A tryptophan lies among histidine and tyrosine side chains on the β-sheet of adenosylmethionine decarboxylase from Thermocladium modestius. This sheet is the target site for a helical minibinder of 78 residues. All structures and binding effects here come from computation, not from laboratory measurement.

Target sequence: MFGEIWGVDPKVLQDEGYLRSLVIEAAEVANMHLAEVRSWRFGGGDKGGVSVIALVLESHIAIHTWPDHSYATIDVYTCGGHSLPWRAFDHLIGKLRPERFTKTIINRSSQ

Starting binder: SMSPLEEARQALEEAREALKNVKDPHALFLFVMDNLVEIVRNMPETEDPEELEEFEKLKEEFYDIAEEVIEKIPEEFS

Backbone model:
Amino acid sequence: MFGEIWGVDPKVLQDEGYLRSLVIEAAEVANMHLAEVRSWRFGGGDKGGVSVIALVLESHIAIHTWPDHSYATIDVYTCGGHSLPWRAFDHLIGKLRPERFTKTIINRSSQ
Amino acid sequence: SMSPLEEARQALEEAREALKNVKDPHALFLFVMDNLVEIVRNMPETEDPEELEEFEKLKEEFYDIAEEVIEKIPEEFS
């Protein structure tokens, strides 16, 4: 799944620690097995955003933020019958409370 | 047949080449993520310290590419 979200509080989108905790929670509610979590800040000053990546056994969860646009992207991908990727996505939406979002199913084969 | 380490090296070269003219930033990001997942899956099964060190270096190089590509993913903000 790929999602775009708009109208999120910029202070939330700048909070690396909180966003990291949200991604970890999202993996847990989706029954995903975390292998590694990595986060960093990118850009500078008031344009700076946060990236959080969680590597799970079969794929990943990622969030990337642009606080000066109140905007973020969300990736939730899993392989396996026991994982519930929509729960991870819905958890992130419920916590981030965007004014508007999109959700797209992405075919991962190369074209 | 290629080892997981050799596959990771080849994939890194492919990702670096794609960085020169990024046509689909999100697709490149997903390619990098797939390779990061494979690296972290192989590291617990790797006993040779020299191979573990090389996996760690490759992992950091893939993260460097991810950091460069992320800013290109949004097409519009409205």

The tryptophan is the target's Trp66, and the binder lays its second and third helices across the neighbouring strands. Each variant is made from the best design so far, called the reference, and compared with it. The starting binder is the first reference.

Problem: Does a variant with Ile70Leu and Ser78Asn bind the target more tightly than the reference?

Solution: No, predicted binding is weaker. On the binder's third helix, Ile70 touches target Trp40, Phe42, His64 and Trp66, whereas leucine reaches only Trp40 and His64. The binder's terminal residue also loses its backbone hydrogen bond to target Arg100. Either change could be responsible.

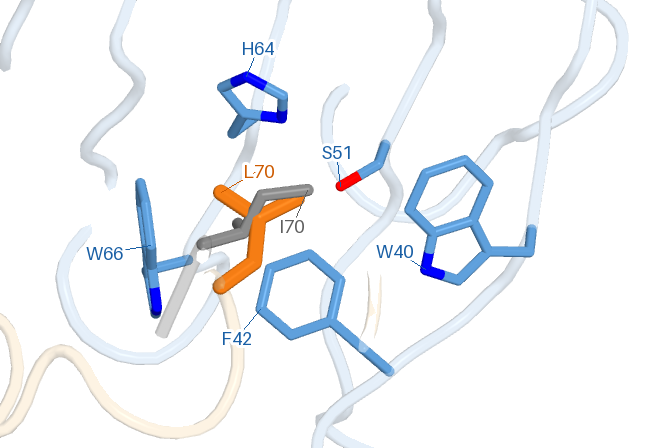
Ile70Leu, with the old side chain gray, the new one orange, and target Trp40, Phe42, His64 and Trp66 blue. Here and below, any dashes link polar atoms that lie close in one sampled model; some don't hold up in repeat predictions, and the text doesn't count them.

Problem: Would Tyr63Phe, Glu71Tyr and Glu76Met make binding weaker or stronger?

Solution: Weaker, the model says. All three sit on the third helix. Without its hydroxyl, binder residue 63 cannot hydrogen-bond to target Glu36, and it settles against Arg38, Ile53 and Leu55. The binder's new Tyr71 adds contact with target Gly43, while its Met76 only grazes the surface. The added packing apparently fails to compensate.

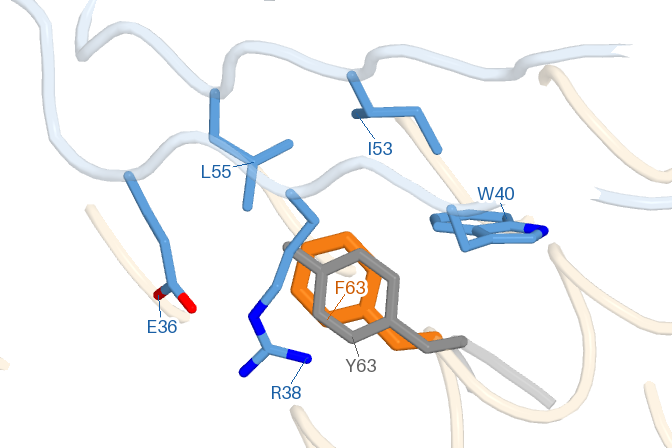
Tyr63Phe beside target Glu36, Arg38, Ile53 and Leu55.

Problem: Is combining Phe29Arg, Ile70Ala and Phe77Trp harmful or helpful?

Solution: Very harmful to predicted binding, and the binder sits differently. Its second-helix Phe29 rests on target Ile53, Ala62 and His64, but arginine turns to Phe2 and forms a salt bridge with Glu4. Binder Ala70 makes no lasting contact. Stripping hydrophobic bulk from both helices plausibly unseats them.

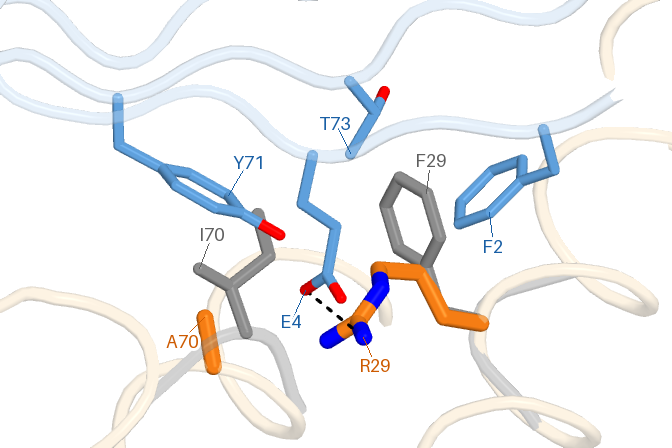
Phe29Arg and Ile70Ala, with the old binder laid onto the new pose, and target Phe2, Glu4, Tyr71 and Thr73.

Problem: Do Asp34Tyr and Phe77Met give tighter binding than the reference?

Solution: No, computed binding weakens. Tyrosine removes the charge that pairs the binder's second-helix Asp34 with target Arg108. At the end of the third helix, Phe77 meets target Trp66, His69 and Tyr71, but methionine retains only Tyr71. A ring may suit this aromatic cluster better.

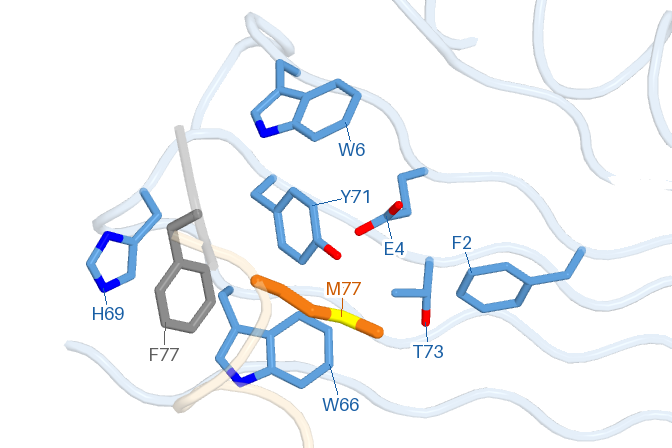
Phe77Met near target Trp6, Trp66, His69 and Tyr71.

Problem: Would a variant with Leu30Tyr, Met33His and Glu67Gly bind more weakly or more strongly?

Solution: Far more weakly, by prediction. Binder residue 30 leaves target Tyr77 for Asp75 and Arg108, and binder His26 loses its hydrogen bond to that aspartate. The new His33 gains one to target His60, but Gly67 scarcely reaches target Trp40. Glycine may also destabilize the third helix.

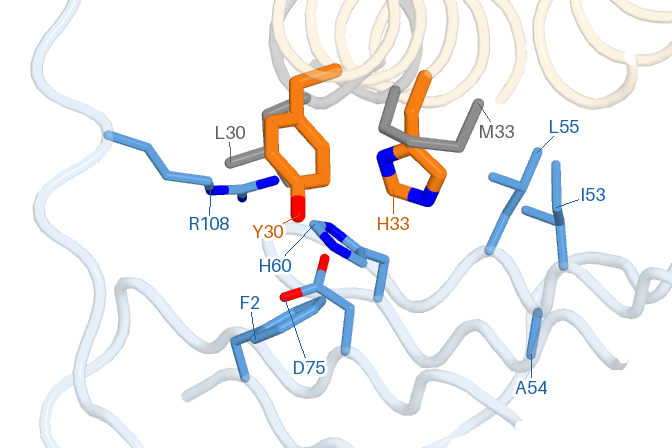
Met33His and Leu30Tyr with target Ile53, His60, Asp75 and Arg108.

Problem: Are Leu36Tyr and Ile73Met harmful or helpful?

Solution: Very harmful, as modelled. The binder's second-helix Tyr36 stays on target Leu55 and hydrogen-bonds to Glu36 and Arg38, while its Met73 reaches target Trp66. However, binder Tyr63 loses its hold on that same Glu36, which suggests that the new tyrosine displaces an existing partner.

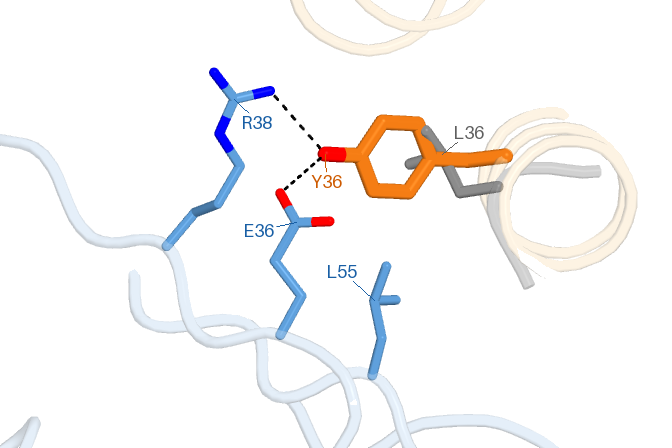
Leu36Tyr beside target Glu36, Arg38 and Leu55.

Problem: Does a variant with Met33His, Glu60Tyr and Glu67Leu bind more tightly?

Solution: No, it is predicted to bind far more weakly. In the reference, binder Met33 lies against target Ile53 and His60, binder Glu60 pairs with target Arg38, and binder Glu67 touches target Trp40. The variant cannot be placed reliably, so there are no new contacts to explain the result.

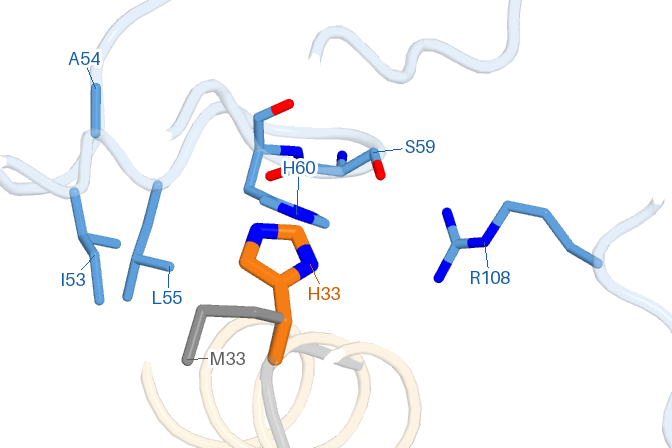
Met33His, with the variant laid onto the earlier design's pose, near target Ile53, Leu55 and His60.

Problem: Would Asp34Gly, Lys59Asn and Phe77Leu weaken or strengthen binding?

Solution: They are expected to weaken it greatly. The binder gives up the salt bridges from Asp34 to target Arg108 and from Lys59 to target Glu36. Its Leu77 keeps target Trp66 and Tyr71 but misses His69. Lost charge pairing and thinner packing may add up.

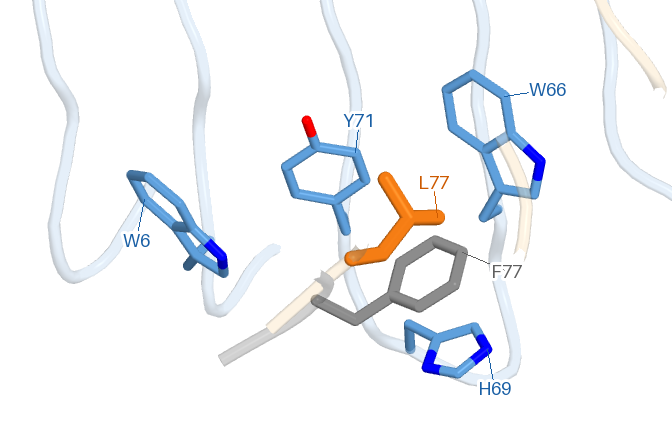
Phe77Leu among target Trp6, Trp66, His69 and Tyr71.

Problem: Is Val37Ala with Glu71Asp harmful or helpful?

Solution: Neither, apparently: predicted binding is about the same, so the reference stays. On the second helix, residue 37 trades target Ser59 for Glu58, and on the third, Asp71 still touches target Phe42. Both positions seem to tolerate shorter side chains.

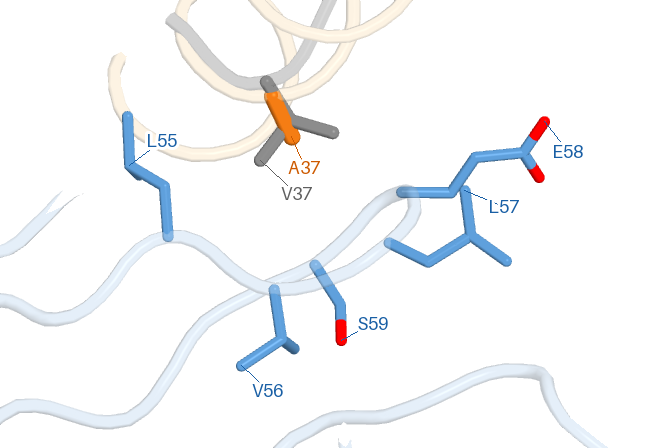
Val37Ala alongside target Leu57, Glu58 and Ser59.

Problem: Do Asp34Glu and Ile70Leu tighten binding?

Solution: No, modelled binding is far weaker. Binder Glu34 keeps the charge yet loses the salt bridge to target Arg108. Binder Leu70 and Pro74 lose touch with target Trp66, and binder His26 lets go of target Asp75. Even conservative changes can disturb contacts across an interface.

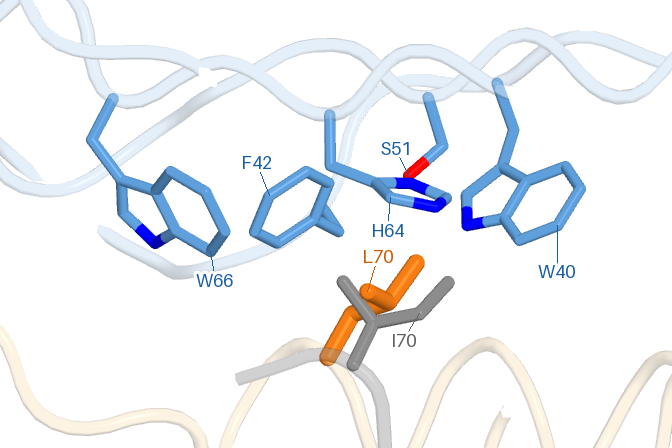
Ile70Leu with target Trp40, Phe42, His64 and Trp66.

Problem: Would a variant with Ala8Arg and Pro74His bind more weakly or more strongly?

Solution: More strongly, by prediction, and it becomes the reference. On the third helix, Pro74 leans on target Trp66 and Tyr71. Histidine instead meets target Phe42 and Gly49, hydrogen-bonds to Ser51 and the backbone of Thr65, and bonds through its own backbone to Trp66. A polar ring can make side-chain hydrogen bonds that proline cannot, and these probably drive the gain. The first-helix Arg8 has no lasting target contact, though neither change is tested alone.

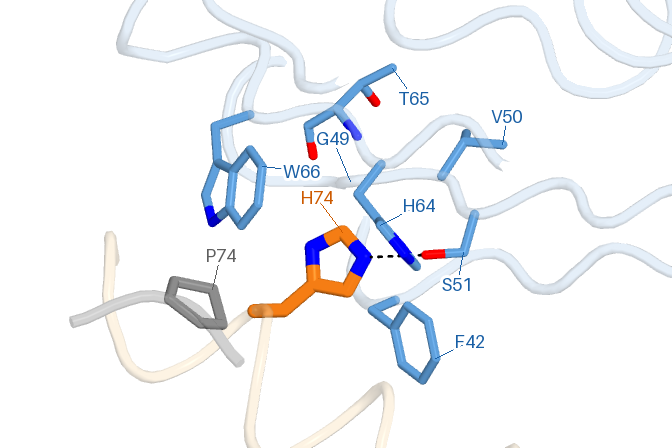
Pro74His, with the old binder laid onto the new pose, near target Phe42, Gly49, Ser51, Thr65 and Trp66.

Problem: Are Phe29Tyr, Glu60Asp and Glu67Asp harmful or helpful?

Solution: Harmful, in the model. Binder Tyr29 hydrogen-bonds to target His64 but leaves Ala62. The shortened Asp60 no longer reaches target Arg38, which pairs with binder Asp67 instead. The new polar bonds may not repay the cost of taking those groups out of water.

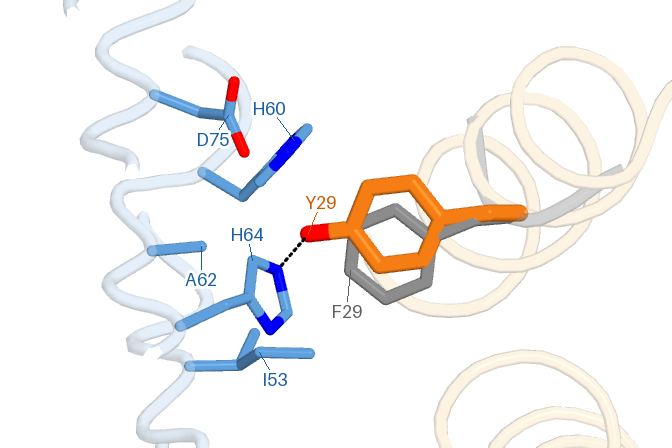
Phe29Tyr beside target Ile53, Ala62 and His64.

Problem: Does a variant with Leu30Met and Tyr63Asp bind more tightly than the reference?

Solution: No, computed binding is weaker. Binder Met30 keeps target Tyr77 and adds His60. Binder Asp63 pairs with target Arg38, but binder Glu60 loses that partner. The aspartate also abandons target Trp40 and Ile53 and brings a negative charge close to Glu36, a likely source of repulsion.

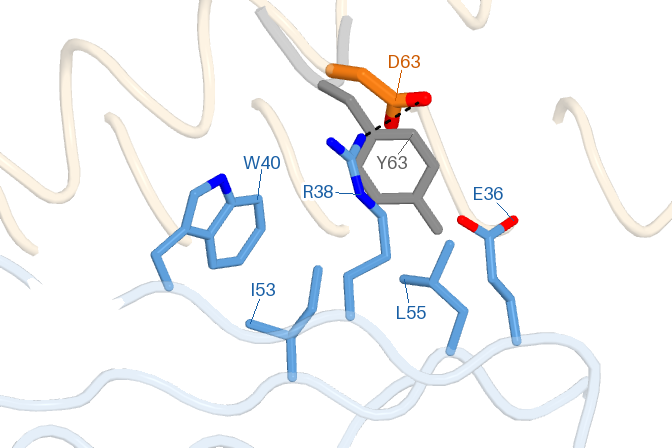
Tyr63Asp near target Glu36, Arg38, Trp40 and Ile53.

Problem: Would Met33Leu and Val40Leu make binding weaker or stronger?

Solution: Much weaker, the prediction says. Binder Leu33 keeps methionine's partners, while Leu40 stays on target Leu55 and shifts from Ala35 to Glu36. Binder Leu30 also loses target Tyr77. The second helix may fit less well, but these modest shifts hardly explain so large a drop.

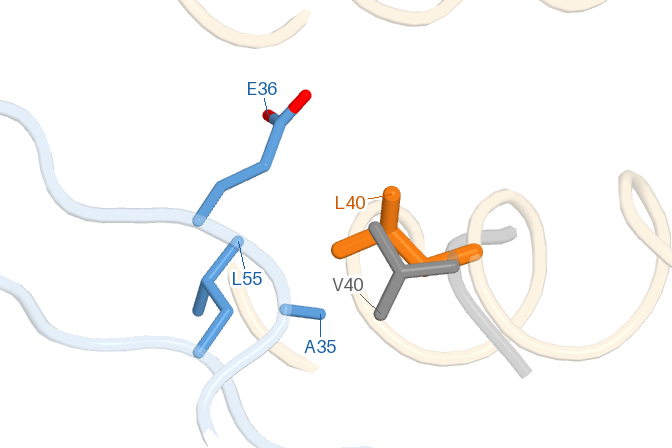
Val40Leu with target Ala35, Glu36 and Leu55.

Problem: Is combining Met33Ala, Ile70Leu and Ile73Tyr harmful or helpful?

Solution: Helpful, by prediction, and all three changes enter the reference. Where binder Ile73 touches only target Trp66, tyrosine also lies against His64 and hydrogen-bonds to the target's Thr73. Binder Leu70 withdraws from that histidine, and binder Ala33 keeps target His60 but drops Ile53. The tyrosine may cover surface that leucine vacates, which could explain why Ile70Leu fares better in this company.

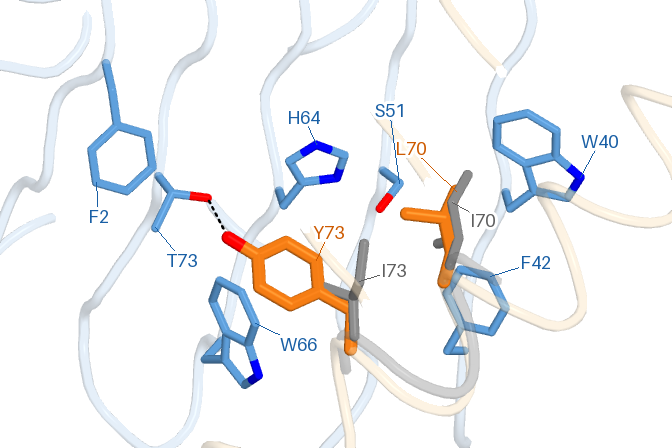
Ile70Leu and Ile73Tyr with target Trp40, Phe42, His64, Trp66 and Thr73.

Problem: Do Met2Leu, Pro44Arg and Glu67Lys give tighter binding?

Solution: No, predicted binding is essentially unchanged, and the reference stays. Binder residue 2 remains off the interface, and Arg44 on the second helix picks up target Leu57. Binder Lys67 touches target Trp40 and Phe42 just as glutamate does, suggesting that this contact depends more on the carbon chain than on the charge.

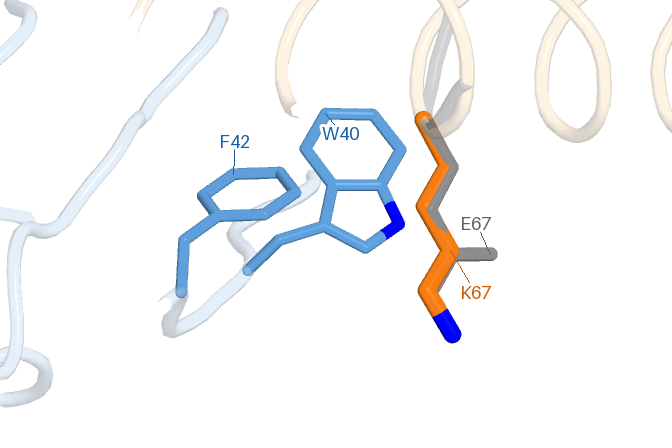
Glu67Lys beside target Trp40 and Phe42.

Problem: Would a variant with Val40Leu, Tyr73Ile and His74Gln bind more weakly or more strongly?

Solution: More weakly, as modelled. Binder Ile73 gives up target His64 and the hydrogen bond to Thr73. Binder Gln74 preserves the bonds to target Thr65 and Trp66 but not to Ser51, and packs less widely. Losing these rings plausibly costs binding, although binder Leu40, now touching target Glu36, may contribute.

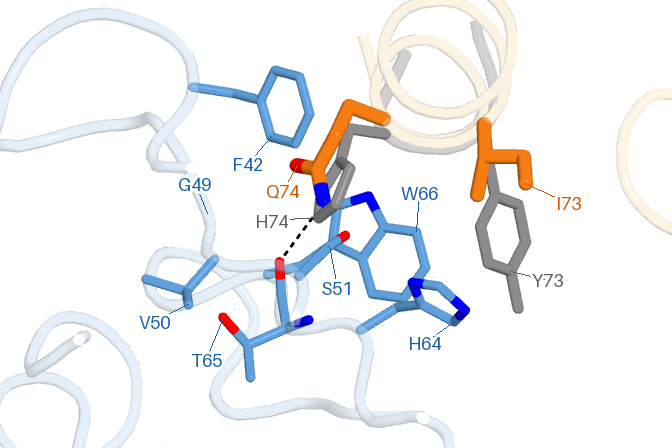
His74Gln and Tyr73Ile near target Ser51, His64, Thr65 and Trp66.

The best design overall carries Ala8Arg, Met33Ala, Ile70Leu, Ile73Tyr and Pro74His. It is predicted to bind far better than the starting binder, and its interface is modelled with confidence.

Final sequence: SMSPLEERRQALEEAREALKNVKDPHALFLFVADNLVEIVRNMPETEDPEELEEFEKLKEEFYDIAEEVLEKYHEEFS

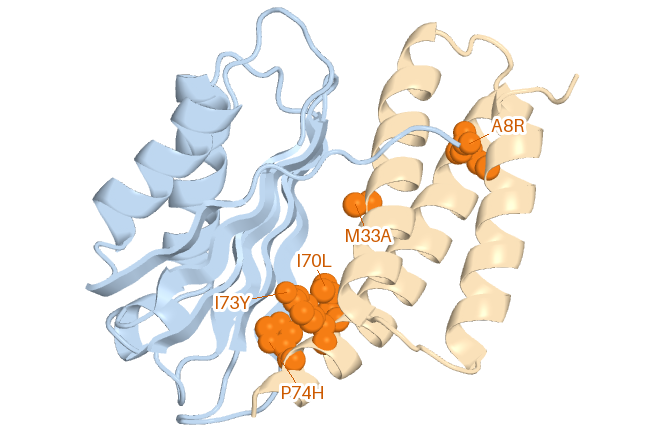
The final complex, with the target pale blue, the binder pale orange, and side chains that differ from the start as orange spheres.

Against this target, the predictions favor rings that both pack and hydrogen-bond near Trp66. On the binder's third helix, that means His74 facing target Ser51 and Thr65, and Tyr73 facing target His64 and Thr73. Phe77 extends the aromatic packing, and an aliphatic residue at 70 covers target Trp40 and Phe42, with leucine favored only in the combination that includes Tyr73. Earlier in that helix, Lys59, Glu60 and Tyr63 complement the target's charged Glu36 and Arg38.

On the second helix, the favored face is mostly hydrophobic: Phe29, leucines at 30 and 36, alanine at 33 and valine at 40, with His26 bonding to target Asp75. Binder positions 37 and 71 appear to accept shorter side chains, and 67 a long one of either charge.

The predictions argue against a charge at binder position 29, an acid at 63, extra bulk at 36 or 40, glycine within the helices, and losing the ring at 77. Because every variant combines changes, each of these preferences remains an inference.